A nanobody against a helical face of a Chengkuizengella DUF1572 protein

The nanobody covered a largely helical surface of a DUF1572 domain-containing protein from Chengkuizengella, where small hydrophobic patches lay among charged and polar side chains. All structures and binding changes described here were computed, not measured in the lab.

Target sequence: MGKHYLETVIQNFEGLKSLGERAIIQVDESHINFSENENSNSVSIIVKHLHGNMKSRWEHFLEVDGESSGRNRDSEFEGSIHTKEELFSIWNEGWDFVFNAIHNLEENDLNKIITIRSQPLTVIQAIQRQVSHYSYHVGQIVYLSKLLSSSWDSLSIPKGKSKEFNKRMMNKNT

Starting nanobody: EVQLVESGGGLVQAGGSLRLSCVASGISIRHFSLAWYRQPPGNERDWVATISTDVTFSADSVKGRFTVSRDNAKNTLYLQMNSLEPEDTATYYCWDYINRIWGQGTLVTVSS

Folding the sequences together gives this model.
């Protein structure tokens, strides 16, 4: 159970990273800092928020509180990223913290207790918390990227093609 | 301990091709993003190309000529350089985003 759980978590995070970056690559560089109003976040801000969270939760994962003293939450929502190269650098560094931590886990680590803001949780609970959190923000990225793109390549089933897609999947199962 | 070792540099005539390799140890390149940078003589390091999970992207100056790829079984990042120009003369470095380390570099010299 534990080894299979860890493999499944890796696949989930790979899927989330893949989905987000396939969306981000389709956004014009001139739009990566666009926000509709002061209450909404740009693609760049969401990526900075993800990076800050990923670093805080996963760097030194078993050793320090998940809200370590090095995190600057306010800077995650300030400043701008000027190029897509910078955006992907921050995106990739964030995800690399996640994969480094998960890659270094063993089955017997899953029952260990860690803390986030001094609140205890198991390693499994911490992982699942981050799966939900990253799914939420990747969903925001996909929605916003589609809204901002001048042309859009579908990440799954092309609009209006669900019958053709379902037919192919049924044939694969026969 | 994480290490990156570049190889494949050398002297090549303009219009020629080279393939650079960056062998990683201590990390799995399947899950980690790596980048190629280059440092022309007397200049700062410039970004060349990055490989993420499902996307690659590169600087405008090399787009269409350079291709980044990886072989997860060999834990190796590649840079295929085609249609080389004298301006591509530089030391090429592999970069690891999380550990913030460079390889030793491999020199590419493009003669006209």
């Amino acid at each position: 159970m534990g080894k299979h759980y860890l493999e499944t978590v890796i696949q989930n995070f790979e899927g989330l990273k893949s989905l987000g970056e396939r969306a981000i690559i389709q956004v014009d560089e001139s739009h990566i800092n666009f926000s509709e109003n002061e209450n909404s976040n740009s693609v760049s801000i969401i990526v900075k928020h993800l990076h800050g969270n990923m670093k805080s939760r996963w760097e030194h994962f078993l050793e320090v509180d998940g809200e370590s003293s090095g995190r600057n939450r306010d800077s995650e929502f300030e400043g701008s990223i000027h190029t897509k190269e910078e955006l992907f650098s921050i995106w990739n560094e964030g995800w690399d913290f996640v994969f480094n931590a998960i890659h270094n886990l063993e089955e017997n680590d899953l029952n260990k207790i860690i803390t986030i803001r001094s609140q205890p949780l198991t390693v499994i609970q911490a992982i699942q918390r981050q799966v939900s959190h990253y799914s939420y923000h990747v969903g925001q990225i996909v929605y916003l990227s589609k809204l901002l793109s001048s042309s859009w390549d579908s990440l799954s089933i092309p609009k209006g093609k669900s019958k053709e897609f379902n037919k192919r999947m049924m044939n694969k199962n026969t | 301990e994480v290490q990156l070792v570049e190889s494949g540099g050398g002297l090549v005539q303009a219009g020629g091709s080279l393939r650079l390799s960056c062998v990683a140890s201590g990390i799995s390149i399947r899950h980690f993003s790596l980048a190629w940078y280059r440092q022309p003589p007397g200049n700062e390091r410039d970004w060349v190309a990055t490989i993420s999970t499902d996307v690659t992207f590169s600087a405008d100056s090399v787009k269409g000529r350079f291709t980044v790829s990886r072989d997860n079984a060999k834990n190796t990042l590649y840079l295929q350089m085609n249609s080389l120009e004298p301006e591509d003369t530089a030391t090429y470095y592999c970069w690891d985003y999380i550990n913030r380390i460079w390889g030793q570099g491999t020199l590419v010299t493009v003669s006209s």

Numbering is sequential along each chain, with no antibody scheme. At the start, the binder's CDR1 reached from target Glu14 and Lys17 across to Asn92 and Asn100, CDR2 lay over target Glu21, Arg22, Ile25 and Phe88, and CDR3 met target Ser89, Glu93, Asp96 and Phe97. Each variant was made from, and compared with, the best design so far, called the reference.

The first variant, F32N with D54H, was predicted to associate less readily than the starting design. Binder Phe32 in CDR1 had rested against target Asp96 and Asn100, while Asp54 in CDR2 had hydrogen-bonded to target Ser18 beside Arg22. The variant could not be placed reliably, and losing either the aromatic ring or the negative charge may have been responsible.

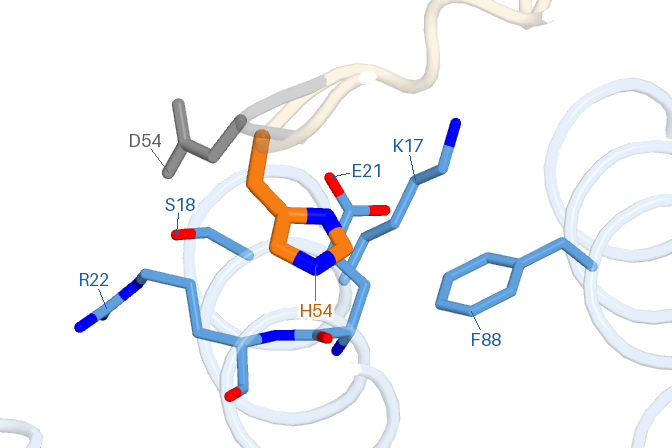
D54H laid onto the earlier pose near target Ser18, Glu21 and Arg22, with the old side chain gray, the new one orange and target residues blue. Throughout, dashed lines are the polar contacts of just the one model drawn; the text counts only contacts that most of the models share.

Within the binder, the F57L and I98L edits greatly increased predicted affinity. In CDR2, Leu57 kept the phenylalanine's contacts with target Ile25 and Phe88 and exchanged Glu85 for Lys84. In CDR3, Leu98 retained target Asp96 and Phe97 and also reached Asn100. Leucine may have fitted these patches better, although the credit could not be divided between the edits. Both were carried forward in the new reference.

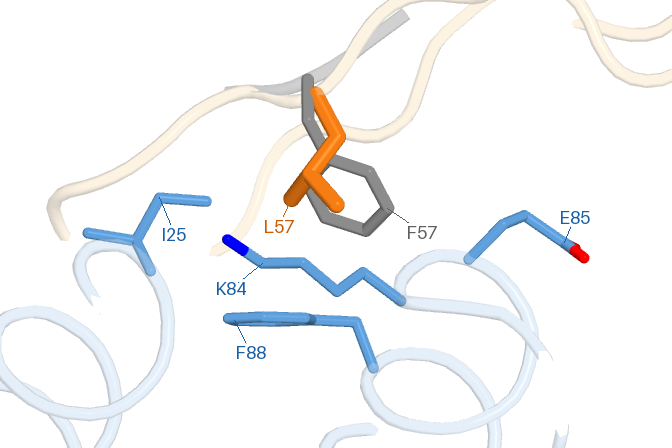
F57L beside target Ile25, Lys84, Glu85 and Phe88.

F32G with S33M probably impaired binding severely, according to the prediction. In the reference, binder Phe32 spanned target Asp96, Phe99, Asn100 and His103, and binder Ser33 hydrogen-bonded to target Lys17 and Asn92. No dependable pose emerged. Glycine removed a broad packing surface and methionine replaced a small hydroxyl group with nonpolar bulk, so either could have unseated CDR1.

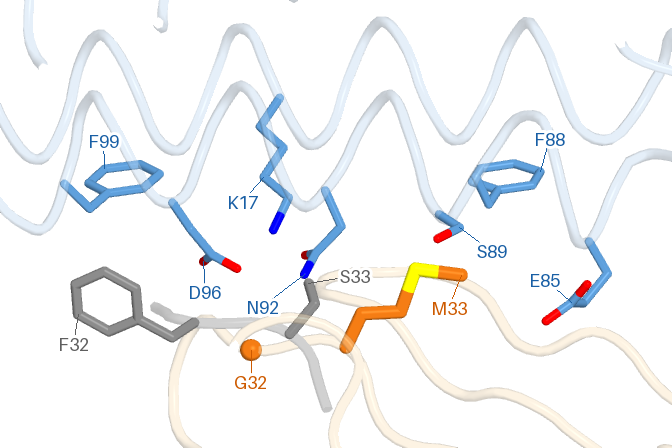
F32G and S33M near target Lys17, Asn92, Asp96 and Phe99.

Computationally, the binder carrying D54T and L98I bound far less favorably than the reference. Binder Asp54 had by now formed a salt bridge with target Arg22, which neutral threonine could not reproduce, and isoleucine at binder position 98 had earlier fallen short of target Asn100. Both losses were plausible, but the variant's placement was too uncertain to show either.

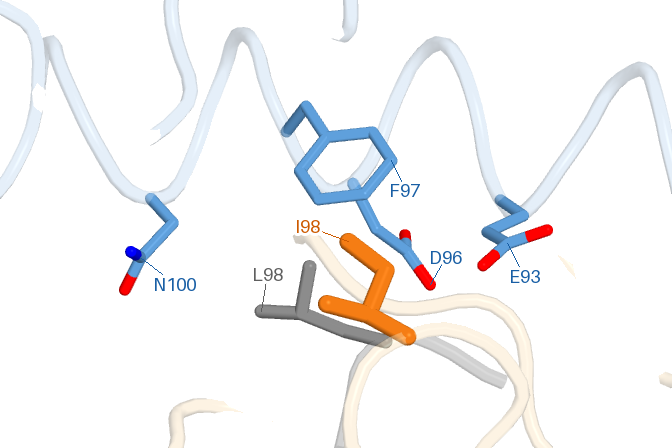
L98I laid onto the earlier pose, with target Glu93, Asp96, Phe97 and Asn100.

The S28T variant was predicted to associate about as readily as the reference. Ser28 in CDR1 had no steady contact with the target, and threonine only grazed target His103. An extra methyl group at the rim apparently mattered little, and the edit was not kept.

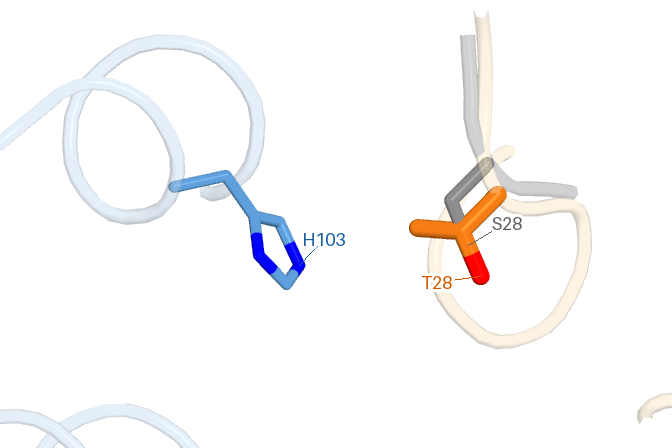
S28T and target His103.

The V55M edit sharply decreased the binder's modelled affinity. Val55 in CDR2 had nestled among target Glu21, Arg22, Ile25 and Phe88, with a backbone hydrogen bond to Glu21. Methionine preserved the hydrophobic character but gave no convincing pose, suggesting that this site had room only for a compact side chain.

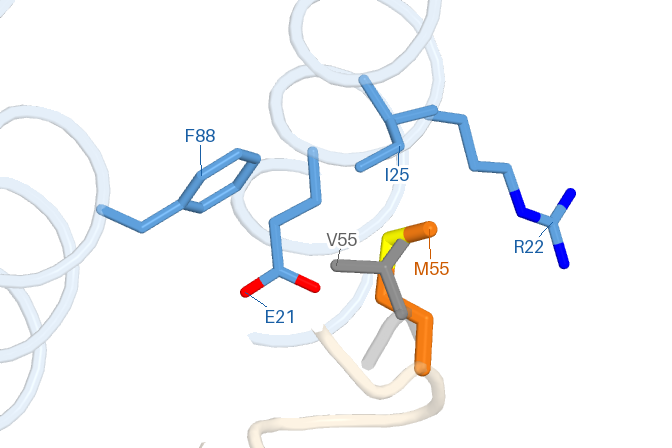
V55M among target Glu21, Arg22, Ile25 and Phe88.

L57M with L98Y probably weakened binding, as modelled. Binder Met57 touched target Ile25, Lys84 and Phe88 just as leucine had, while binder Tyr98 kept target Asp96, Phe97 and Asn100 and added a hydrogen bond to Asn100. The contacts did not explain the decline, and the extra hydrogen bond was no guarantee of a better prediction.

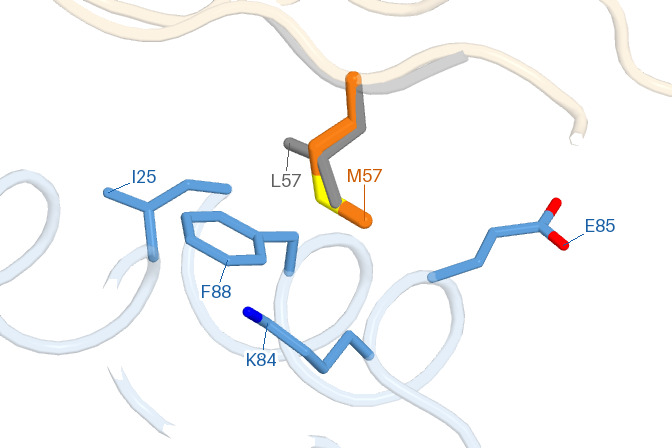
L57M beside target Ile25, Lys84 and Phe88.

In the calculations, the binder carrying T53Q and V55S compared very unfavorably with the reference. Thr53 in CDR2 had lain against target Lys17 and hydrogen-bonded to it, and both edited residues had made backbone hydrogen bonds with target Glu21. The variant had no well-defined pose. Glutamine may have been too long for this close approach, or serine too polar to replace valine against target Ile25 and Phe88.

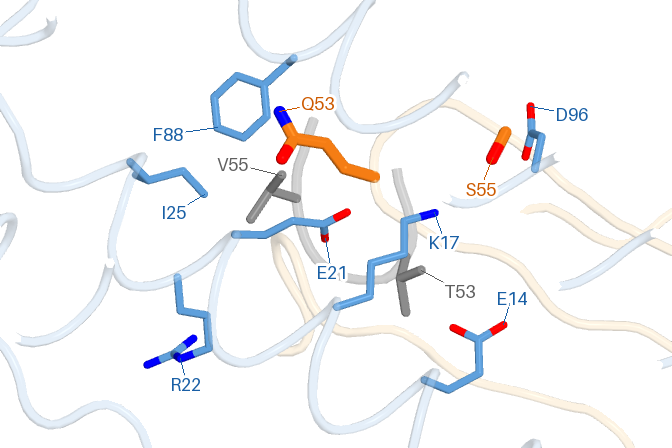
T53Q and V55S near target Lys17, Glu21, Ile25 and Phe88.

The S52G variant was expected to associate less readily than the reference. Ser52 in CDR2 had hydrogen-bonded to target Asn92, whereas glycine only brushed Glu21, Phe88 and Asn92. Binder Thr53 lost its hold on target Lys17 and leaned on Ser18, binder His31 lost target Ile10, and binder Thr50 gained target Phe88. These shifts suggested that the serine also helped position its neighbors.

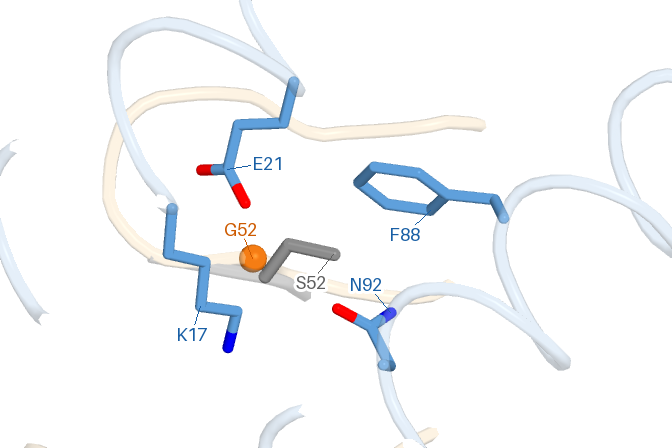
S52G with target Lys17, Glu21, Phe88 and Asn92.

Within the binder, T53P caused a large drop in predicted affinity. Proline had no hydroxyl to offer target Lys17, and its ring may have distorted the stretch of backbone that bonded to target Glu21. Without a reliable pose, this remained an inference.

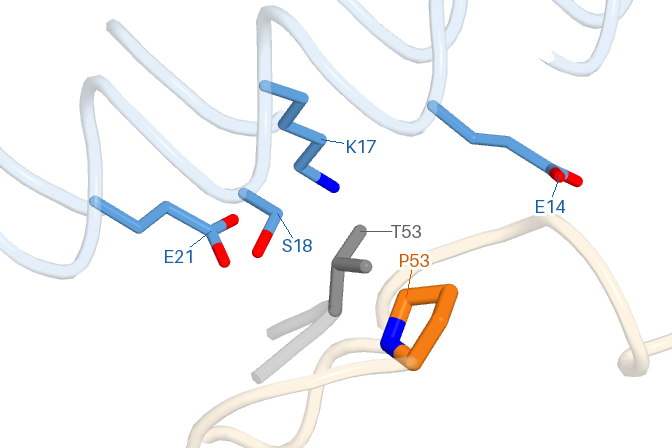
T53P near target Glu14, Lys17, Ser18 and Glu21.

S33E with L57Y was predicted to impair binding heavily. Binder Ser33 had bridged target Lys17 and Asn92, and binder Leu57 had covered target Ile25 and Phe88, but their replacements could not be located with confidence. Glutamate might have paired with target Lys17, yet it also brought bulk and negative charge near target Asp96, while tyrosine may have crowded the leucine's patch.

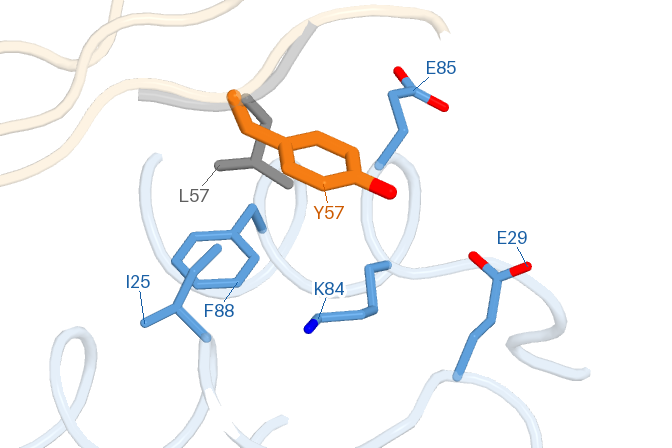
L57Y laid onto the earlier pose, with target Ile25, Lys84, Glu85 and Phe88.

Computationally, the binder carrying T53H and L98Y bound much less favorably than the reference. Binder His53 still touched target Lys17 and kept the backbone bond to Glu21, but the hydrogen bond to Lys17 was gone. Binder Tyr98 again hydrogen-bonded to target Asn100. CDR1 also loosened, with His31 losing target Ile10, Phe32 losing target Phe99 and Ser33 losing its backbone bond to target Asp96. Histidine may have wedged the loops away, although neither edit was tested alone.

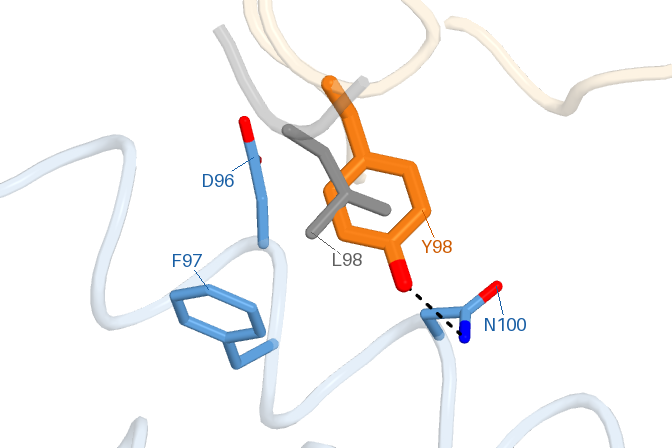
L98Y beside target Asp96, Phe97 and Asn100.

The variant with S52E and L57Q was predicted to associate far less readily than the reference. It gave no trustworthy pose. A long, charged side chain replaced the binder serine that had bonded to target Asn92, and a polar amide replaced the leucine facing target Ile25 and Phe88. Either mismatch could have accounted for the result.

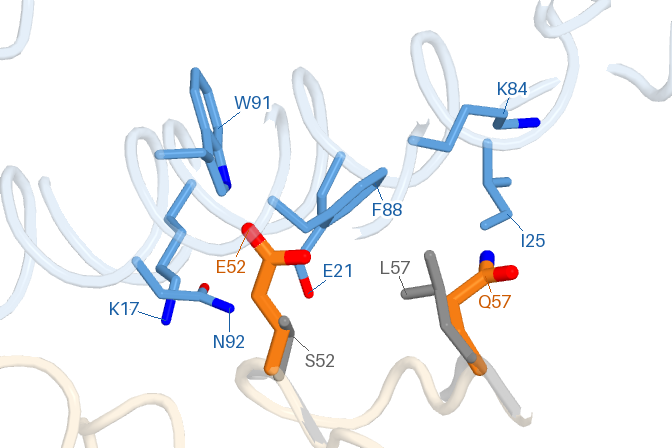
S52E and L57Q laid onto the earlier pose, with target Glu21, Ile25, Phe88 and Asn92.

On its own, the L57Y edit greatly decreased the binder's computed affinity. The nanobody adopted a different pose, in which Tyr57 lay against target Phe99, away from Ile25, Lys84 and Phe88. Phenylalanine had occupied the original site in the starting design, so a ring could fit there, and tyrosine's added hydroxyl may have been the obstacle. This edit could have sufficed to explain the earlier loss alongside S33E.

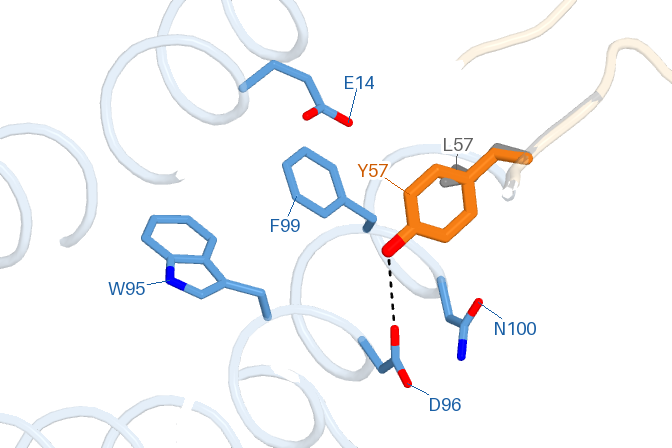
L57Y with the old binder laid onto the new pose, near target Trp95, Asp96, Phe99 and Asn100.

N99R probably improved binding, according to the prediction. Asn99 in CDR3 had made no steady target contact, whereas arginine hydrogen-bonded to target Asn100. The longer side chain presumably crossed a gap that asparagine could not, and its positive charge may have suited this acidic part of the target. The edit was kept.

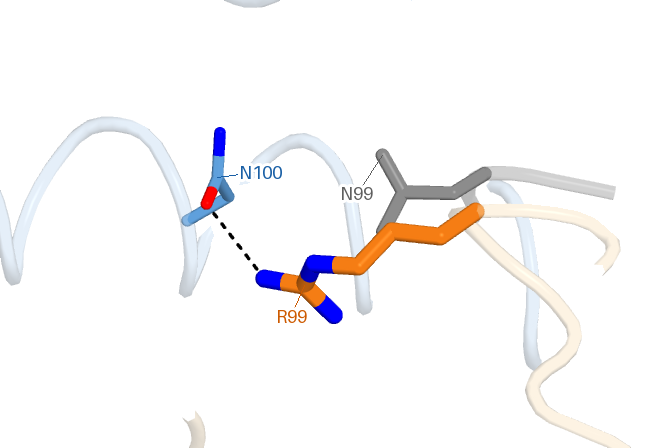
N99R and target Asn100.

The best design overall therefore carried F57L, I98L and N99R. It was predicted to bind far better than the start, with moderate confidence in the modelled interface.

Final nanobody: EVQLVESGGGLVQAGGSLRLSCVASGISIRHFSLAWYRQPPGNERDWVATISTDVTLSADSVKGRFTVSRDNAKNTLYLQMNSLEPEDTATYYCWDYLRRIWGQGTLVTVSS

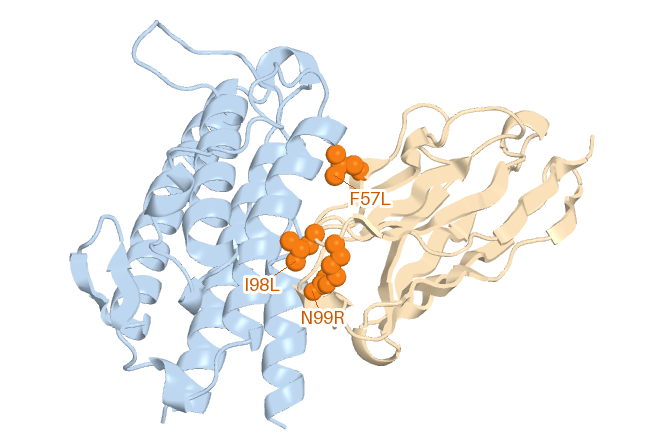
The whole final complex, with the target pale blue, the binder pale orange and the side chains changed by F57L, I98L and N99R as orange spheres.

The predictions favored a compact CDR2 lying close to the target helices: Ser52 bonding to target Asn92, Thr53 to target Lys17, an acidic Asp54 facing target Arg22, and the aliphatic Val55 and Leu57 covering target Ile25 and Phe88. In CDR1 they favored keeping the aromatic Phe32 and the small, polar Ser33, and in CDR3 they favored Leu98 against target Phe97, with the long Arg99 reaching target Asn100. The evidence for binder positions 32, 33, 54 and 98 came only from paired edits. Binder Arg30 and His31 at target Glu14, Tyr37 and Trp47 at target Glu85, and Arg100 at target Glu93 completed the interface but were never varied. The predictions argued most directly against glycine at binder position 52, proline at 53, methionine at 55 and tyrosine at 57, and more broadly against adding bulk to the center of the interface or placing polar groups over its hydrophobic patch.